User: The target is an NAD(P)-dependent oxidoreductase from Bacillota, possibly a single domain of it: IQWTYISPGGFFNPEGKRTGTYQKGGDVLVLNSKGDSYISYEDYAIAVIDEIEQPKFKNQRFSVVGEAE

The starting minibinder is: QSSNFNFSPRQERLMRTTIEIMRKRGFSEDETRATAIALAGMAAVAEDPDKIEEAQREVRRKGRAGYLSIVIERPSPNSKIPGLRIPFLNQ

A model of the two together, with the target as the first chain:
Amino acid sequence: IQWTYISPGGFFNPEGKRTGTYQKGGDVLVLNSKGDSYISYEDYAIAVIDEIEQPKFKNQRFSVVGEAE
Amino acid sequence: QSSNFNFSPRQERLMRTTIEIMRKRGFSEDETRATAIALAGMAAVAEDPDKIEEAQREVRRKGRAGYLSIVIERPSPNSKIPGLRIPFLNQ
């Protein structure tokens, strides 16, 4: 079985806007350019869909954080 | 399929966006539905104050972040239809 864990940043933000972009941070919590760790619902969805479409983190965990701007 | 009718407006918006994106990318209806449901469940966990408080308590106690995750599982590397689930907050 091949598995991948994908975590939203420190805050899974229902009020965040869809930007279509995100940064990947492995197991370590990552800060965006504003110094915050959050990702919108929609950008997290994009990150999940990207990994389903083209698996890059086989048997790994990674986190994703949205851009500040 | 009564579980689909109880989604919050924020969860419903997330599901619509997920479905829109996946259909445009050519995913099957099975993949699209499973992914949308998993993401709505993720949002539901994040919106539940009891579950978030427990997760934050465990993060402070153990020094870890990111317990809230979607897990993508494939029976083989070539499988196109993954299983998607959300692990429980405790480990």
């Amino acid at each position: 079985i091949q598995w991948t864990y994908i975590s939203p940043g420190g805050f899974f933000n229902p009020e965040g806007k869809r930007t279509g972009t995100y940064q990947k941070g492995g197991d370590v919590l990552v800060l965006n350019s504003k110094g915050d760790s959050y990702i919108s619902y929609e950008d997290y969805a994009i990150a999940v869909i990207d990994e389903i479409e083209q698996p890059k983190f086989k048997n790994q965990r990674f986190s994703v954080v949205g851009e500040a701007e | 399929q009564s579980s689909n009718f109880n989604f919050s407006p924020r969860q419903e918006r997330l599901m619509r966006t997920t479905i829109e994106i996946m259909r445009k990318r050519g995913f099957s209806e099975d993949e699209t539905r499973a992914t949308a449901i998993a993401l709505a469940g993720m949002a539901a966990v994040a919106e539940d104050p009891d579950k978030i408080e427990e997760a934050q308590r465990e993060v402070r106690r153990k020094g870890r972040a990111g317990y809230l995750s979607i897990v993508i599982e494939r029976p083989s590397p070539n499988s196109k239809i993954p299983g998607l689930r959300i692990p429980f907050l405790n480990q």

Where do they meet?

Model: The binder's first two helices cover the target helix bearing Tyr41, Tyr44, Ile49 and Ile52, and binder arginines form salt bridges to target Glu42, Asp50 and Glu53. Binder Ile70, Ile72 and Arg74 pair backbone to backbone with target Ile6, Thr4 and Gln2. All structures and outcomes here are computed rather than measured, with each effect judged by comparing how predicted interfaces score. Each mutant is made from, and compared with, the best so far: the working design.

User: What happens with Leu14 to Met, Met22 to Ile and Val71 to Ile in the binder?

Model: Predicted affinity falls. The new side chains still meet target Tyr41, Ile49 and Tyr5, respectively, but binder Glu47 loses its hydrogen bond to Tyr41. That loss may outweigh the polar contacts gained elsewhere.

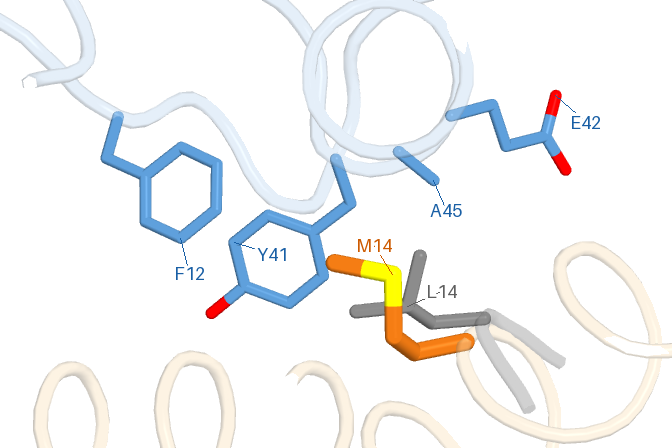
Leu14 to Met, with the old side chain gray, the new one orange, and target Phe12, Tyr41, Glu42 and Ala45 blue. Only one of the repeated predictions is pictured each time, with dashes for its possible hydrogen bonds; the discussion ignores those that don't recur across predictions.

User: And Val71 to Trp with Arg74 to Tyr?

Model: The pair is predicted to be harmless, but no better, and is not kept. On the first strand, Trp71 adds contact with target Trp3. Tyr74 keeps the backbone pairing and trades a hydrogen bond to target Ile52 for packing around Trp3, Pro55 and Lys58, perhaps an even exchange.

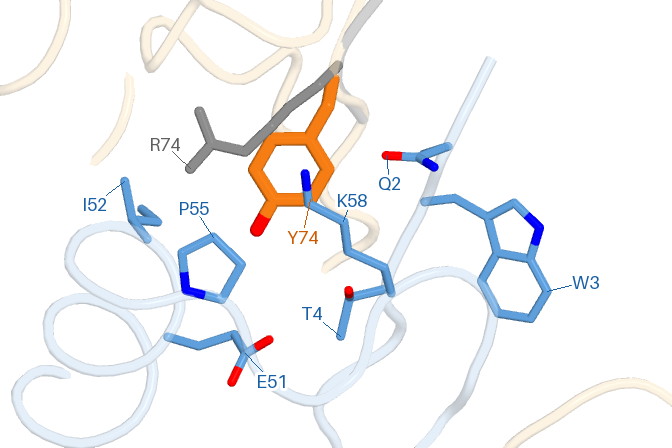
Arg74 to Tyr, with target Gln2, Trp3, Ile52, Pro55 and Lys58.

User: What about Met22 to His, Phe27 to Leu, Ala46 to Val and Ile72 to Asp?

Model: This mutant is inferior by the score. Leu27 lacks the ring's contacts with target Ile49 and Ile52, Asp72 loses the pairing with target Thr4, and the binder shifts. A charge probably suits the space beside Ile52 poorly, though that replacement is not isolated.

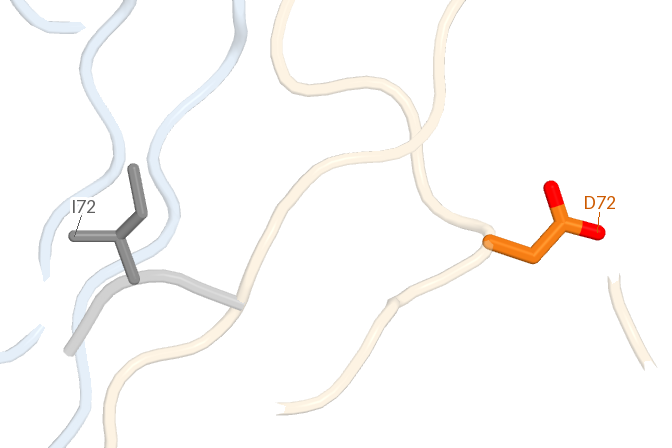
Ile72 to Asp, with the old binder overlaid on the new pose and no target residue near enough to draw.

User: Arg10 to Tyr and Ala43 to Trp?

Model: These are predicted to destabilize the complex. Both rings reach from the helices to target Pro14 and Tyr41, but binder Glu47 again loses its hydrogen bond to Tyr41. The added bulk may disturb that polar contact.

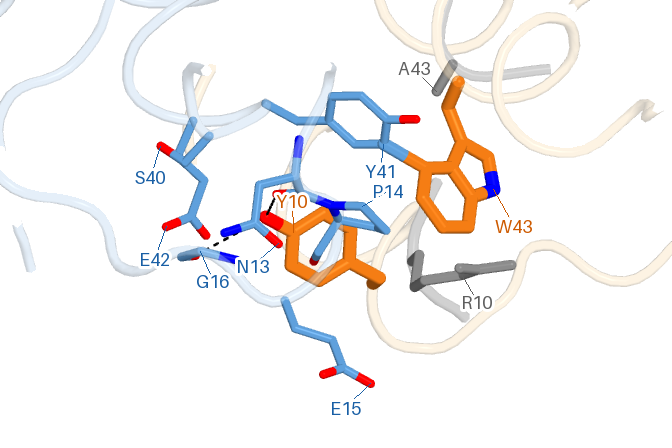
Arg10 to Tyr and Ala43 to Trp, near target Pro14, Glu15 and Tyr41.

User: How about Arg25 to Tyr, Glu47 to Ile, Leu68 to Tyr and Ile70 to Phe?

Model: Predicted affinity falls sharply, and the binder cannot be placed reliably. Arg25 normally forms salt bridges with target Asp50 and Glu53, and Glu47 bonds to target Tyr41. Removing those groups plausibly hurts, but there are no dependable new contacts to check.

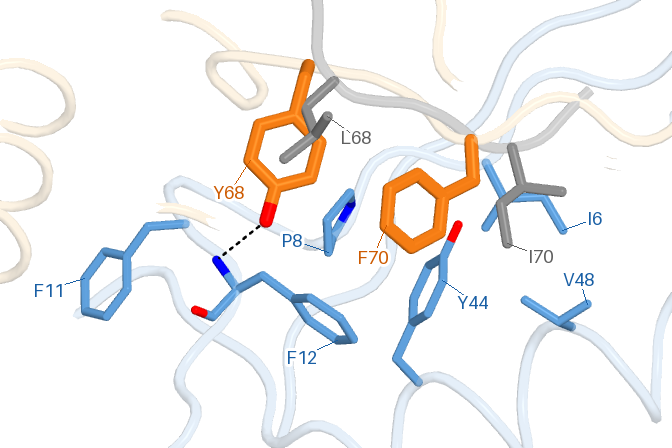
Ile70 to Phe and Leu68 to Tyr, with target Ile6, Pro8, Phe12 and Tyr44.

User: What do Ser69 to Arg, Pro75 to Glu and Ile81 to Arg do?

Model: Predicted affinity rises, and this becomes the working design. Arg69 gives up serine's contacts with target Tyr5 and Ser7. However, the Glu75 backbone now bonds to target Tyr5 and Arg61, and Arg81 reaches the target backbone at Pro8 and Gly10.

These loop replacements come with a shifted pose: binder Ile86 and Phe88 pair with target Thr4 and Gln2, the former partners of Ile72 and Arg74. The gain may come from that whole rearrangement.

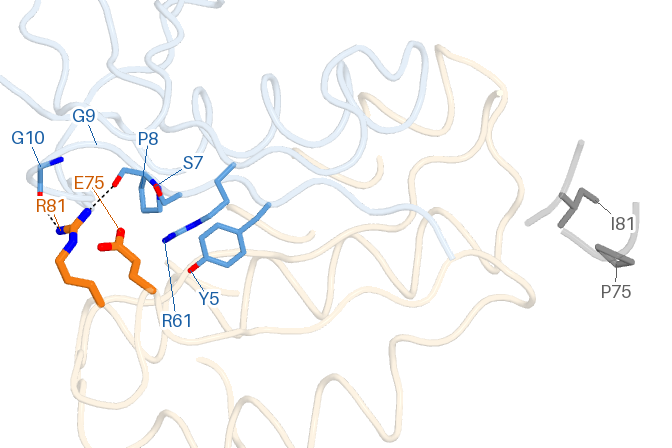
Pro75 to Glu and Ile81 to Arg near target Tyr5, Pro8, Gly10 and Arg61, with the old binder overlaid on the new pose.

User: From there, Thr18 to Ile, Ile21 to Val and Arg81 to Val?

Model: The mutant is far inferior by the score. In the first helix, Ile18 rests against target Ala45, but the shorter Val21 no longer reaches target Arg18. Valine at 81 cannot supply arginine's side-chain hydrogen bonds, and the pose moves.

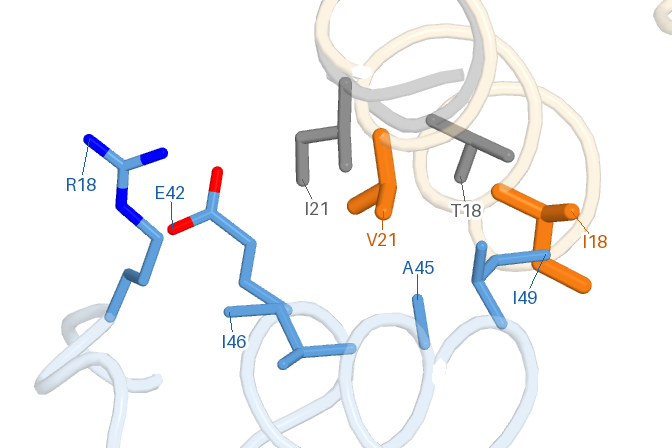
Ile21 to Val and Thr18 to Ile, facing target Arg18, Ala45, Ile46 and Ile49.

User: And Thr18 to Ile with Gly83 to Asp and Phe88 to His?

Model: They are predicted to destabilize the complex greatly. Ile18 again meets target Ala45, but Asp83 loses glycine's backbone bond to target Tyr5. His88 leaves the site that phenylalanine occupies between target Gln2, Trp3 and the Pro55 loop. Binder Ile70 regains its original pairing, suggesting that the newer arrangement comes undone.

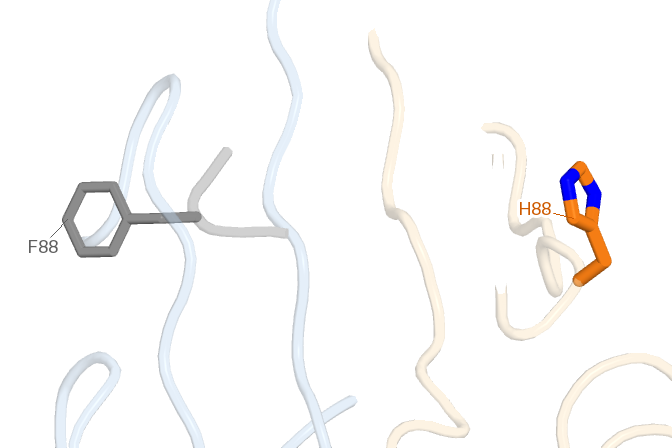
Phe88 to His, with the old binder overlaid on the new pose and no target residue within drawing range.

User: Leu14 to Ser and Ile86 to Val?

Model: Predicted affinity falls. Ser14 still touches target Tyr41, but Val86, on the second strand, loses target Thr4, Glu51 and Ile52 as the binder shifts. Isoleucine's extra carbon may help seat this strand, although the smaller serine could also contribute to the loss.

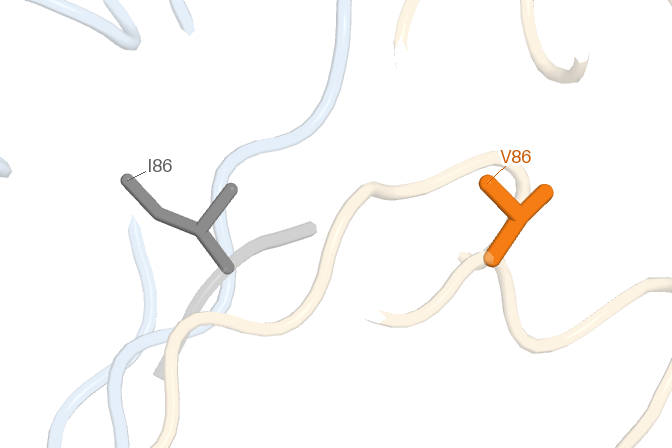
Ile86 to Val, with the old binder superimposed on the new pose and no target residue close enough to show.

User: What about Gly83 to Leu and Ile86 to Leu?

Model: The pair is predicted to be harmful. Neither leucine holds a lasting target contact, and the backbone bonds to target Tyr5 and Thr4 disappear. The strand may need both glycine's small size and isoleucine's exact shape, but neither is tested alone.

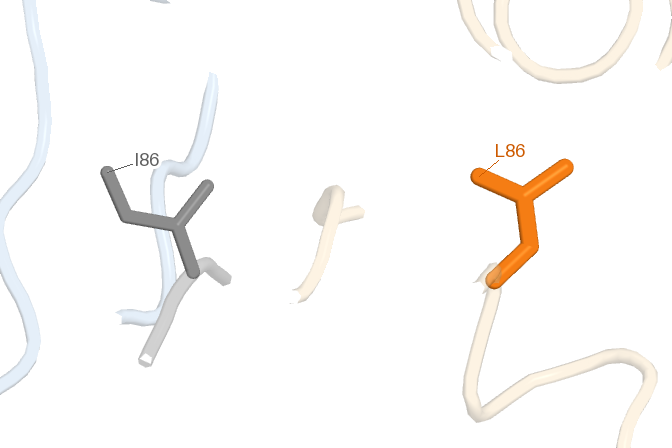
Ile86 to Leu, with the old binder overlaid on the new pose and no target residue near enough to draw.

User: Ile21 to Leu, Met22 to Val and Glu73 to Phe?

Model: Predicted affinity falls steeply. Both helix positions keep target Ile49, but Leu21 loses target Arg18. Phe73 only grazes the target's N-terminus, giving up the backbone bond to Tyr5. Since any residue has that backbone, the loss probably reflects the shifted pose.

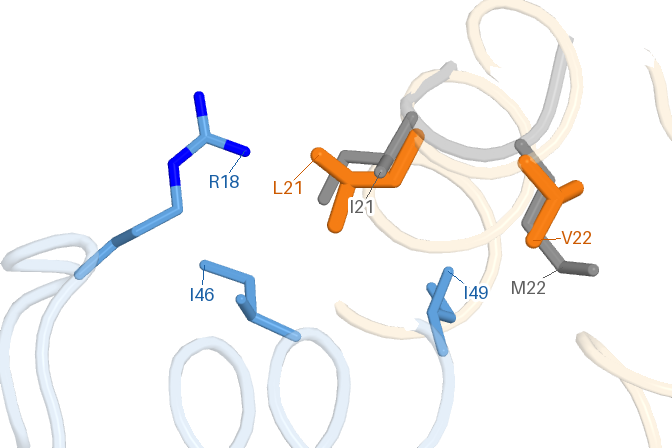
Ile21 to Leu and Met22 to Val, beside target Arg18, Ile46 and Ile49.

User: How do Thr17 to Trp, Ala43 to His and Glu47 to Asp fare?

Model: They are predicted to be very harmful. The binder adopts a different pose, with Trp17 spreading from target Glu42 onto Arg18 and Ile46. His43 stays against target Tyr41, but Asp47 makes no bond to it, perhaps being too short. More contact at one position does not ensure a better fit overall.

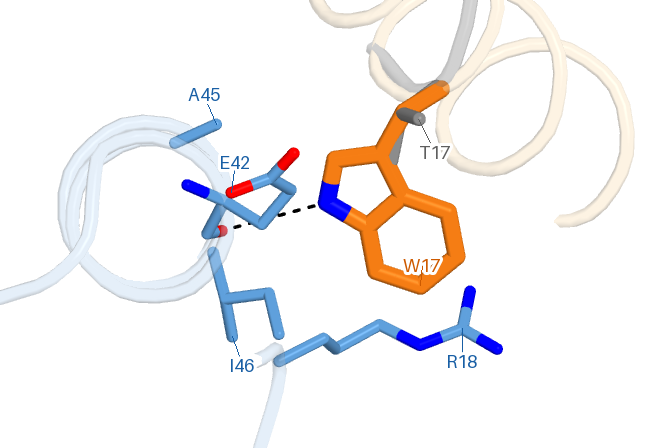
Thr17 to Trp, with target Arg18, Glu42, Ala45 and Ile46.

User: Arg10 to Leu, Arg25 to Ile, Glu75 to Asp and Asn90 to Arg?

Model: By the score, this is much inferior. Every replaced position disengages as the pose moves. The salt bridges to target Asp50 and Glu53 and the backbone bonds to target Tyr5 and Arg61 are likely the costly losses, though contacts with target Pro14 and Pro55 go too.

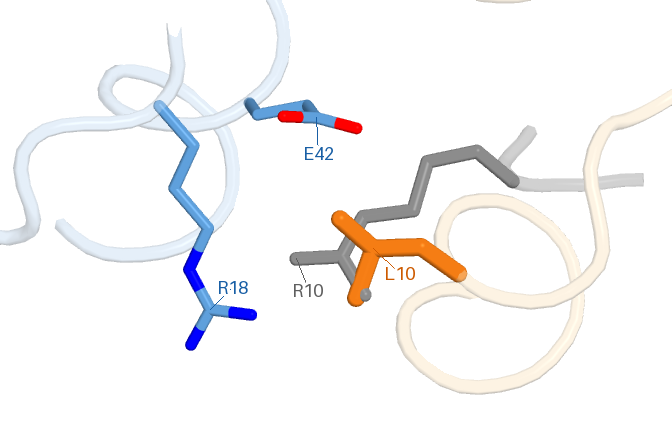
Arg10 to Leu with target Arg18 and Glu42, the old binder overlaid on the new pose.

User: And Met42 to Ile, Ile70 to Phe, Arg85 to Lys and Phe88 to Trp?

Model: Predicted affinity is essentially unchanged, so the working design stays. Ile42 keeps target Pro8, Phe12 and Tyr44, Lys85 keeps target Trp3, and Phe70 settles against target Ile52. Trp88 preserves the pairing with target Gln2 and adds a hydrogen bond to Thr4. Similar chemistry appears to be tolerated at these positions.

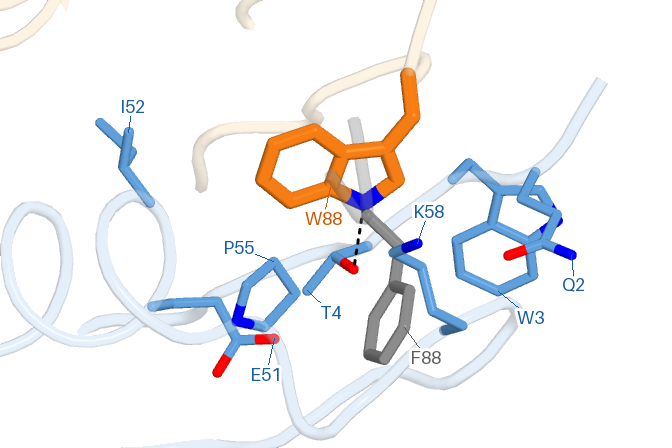
Phe88 to Trp among target Gln2, Trp3, Thr4 and Pro55, with the old binder overlaid on the new pose.

User: Arg13 to Tyr, Arg25 to Glu and Glu75 to Arg?

Model: These are predicted to destabilize the complex severely, leaving no trustworthy pose. In the earlier arrangement, Glu25 would face target Asp50 and Glu53, and Arg75 would lie near target Arg61. Repulsion between like charges is therefore a reasonable guess.

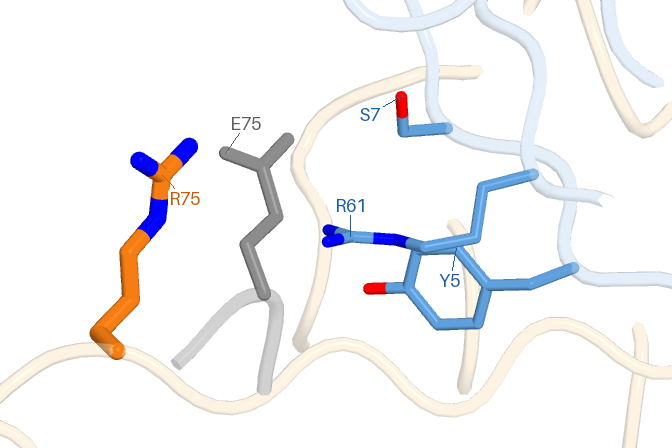
Glu75 to Arg near target Tyr5, Ser7 and Arg61, with the mutant overlaid on the earlier design's pose.

User: What about Gly41 to Leu and Arg74 to Pro?

Model: The pair is predicted to be helpful, and both are carried forward. Binder position 41, in the second helix, has no stable target contact before or after. Where Arg74 only brushes target Tyr5, Pro74 forms a backbone hydrogen bond to it. Proline may hold its carbonyl in place, and leucine may steady the helix better than glycine.

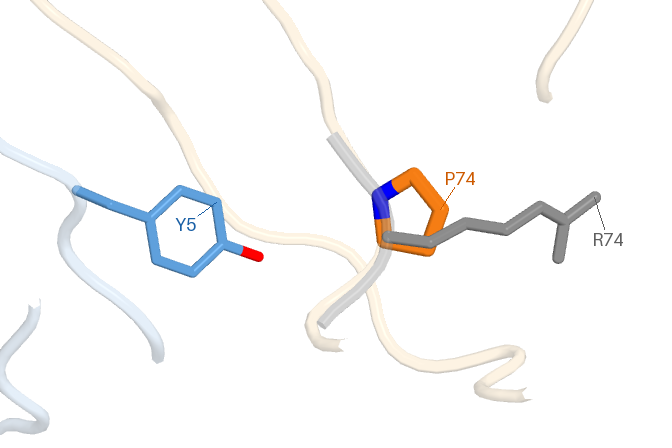
Arg74 to Pro, beside target Tyr5.

User: Thr35 to Val, Asp50 to Ser, Tyr67 to Lys and Pro82 to Tyr in the binder?

Model: This mutant is superior by the score and becomes the working design. Val35 only skims target Ile49 and Ile52, Tyr82 lies loosely by target Tyr5, and binder positions 50 and 67 remain off the interface. Elsewhere, binder Leu14 gains contact with target Glu42, and Glu75 with target Tyr5, while other contacts lapse. The contacts do not clearly explain the gain.

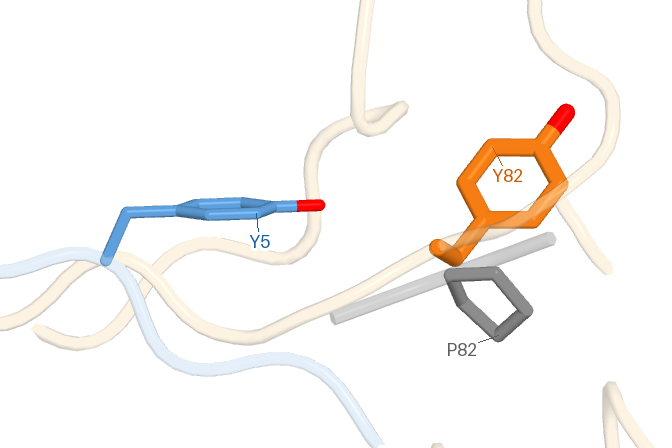
Pro82 to Tyr, near target Tyr5.

User: And Arg10 to His, Tyr82 to Trp and Pro87 to Gln?

Model: Predicted affinity falls. His10 keeps the bond to the backbone of target Pro14 but loses arginine's salt bridge to target Glu42, which binder Arg13 takes up. Trp82 stays peripheral and Gln87 reaches target Ile1, while binder Leu84 and Ile86 lose packing against target Val48 and Thr4. A looser second strand may contribute.

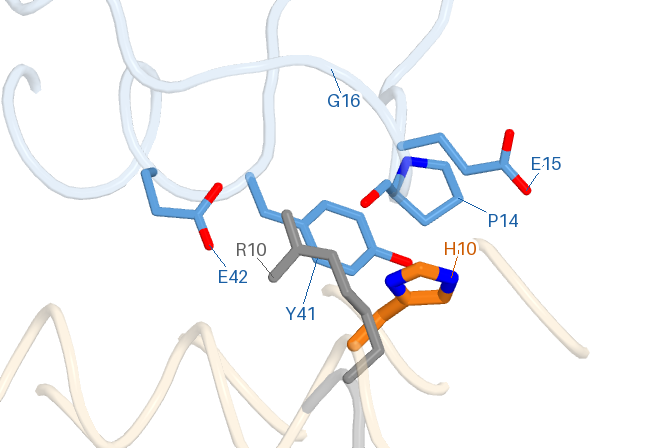
Arg10 to His, with target Pro14, Tyr41 and Glu42.

User: Which design is best overall?

Model: The one combining Thr35 to Val, Gly41 to Leu, Asp50 to Ser, Tyr67 to Lys, Ser69 to Arg, Arg74 to Pro, Pro75 to Glu, Ile81 to Arg and Pro82 to Tyr. It is far superior to the start by the score, with a confidently predicted interface.

Its sequence is: QSSNFNFSPRQERLMRTTIEIMRKRGFSEDETRAVAIALALMAAVAEDPSKIEEAQREVRRKGRAGKLRIVIEPESPNSKRYGLRIPFLNQ

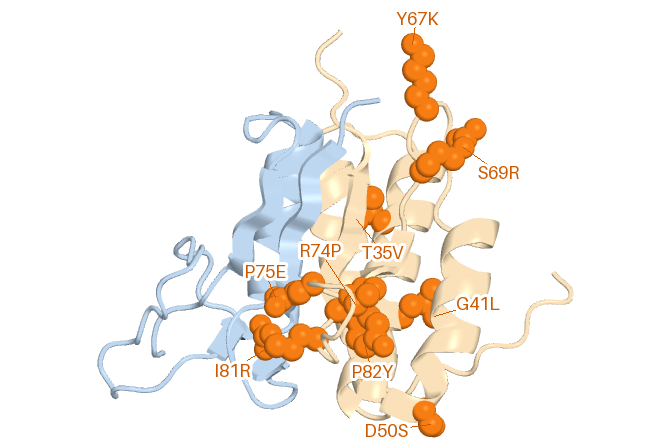
The whole final complex, with the target pale blue, the binder pale orange and side chains that differ from the start as orange spheres.

User: What does this target want from a binder?

Model: The predictions favor nonpolar side chains over the target helix, supplied by binder Leu14, Ile21, Met22, Phe27, Leu39 and Met42. Around them, they favor long polar partners: Arg10 for target Glu42, Arg25 for target Asp50 and Glu53, and Glu47 for target Tyr41.

Along the target's first strand, they favor backbone pairing through binder Leu84, Ile86 and a large aromatic at 88, with glycine at 83. The binder backbone from 73 to 75 holds target Tyr5, and Arg81 bonds to the target loop beyond.

They disfavor reversing the charges at binder positions 25 and 75, shortening Glu47, enlarging Gly83, or reshaping Ile21 and Ile86. Because every mutant combines replacements, these preferences for single positions remain inferences.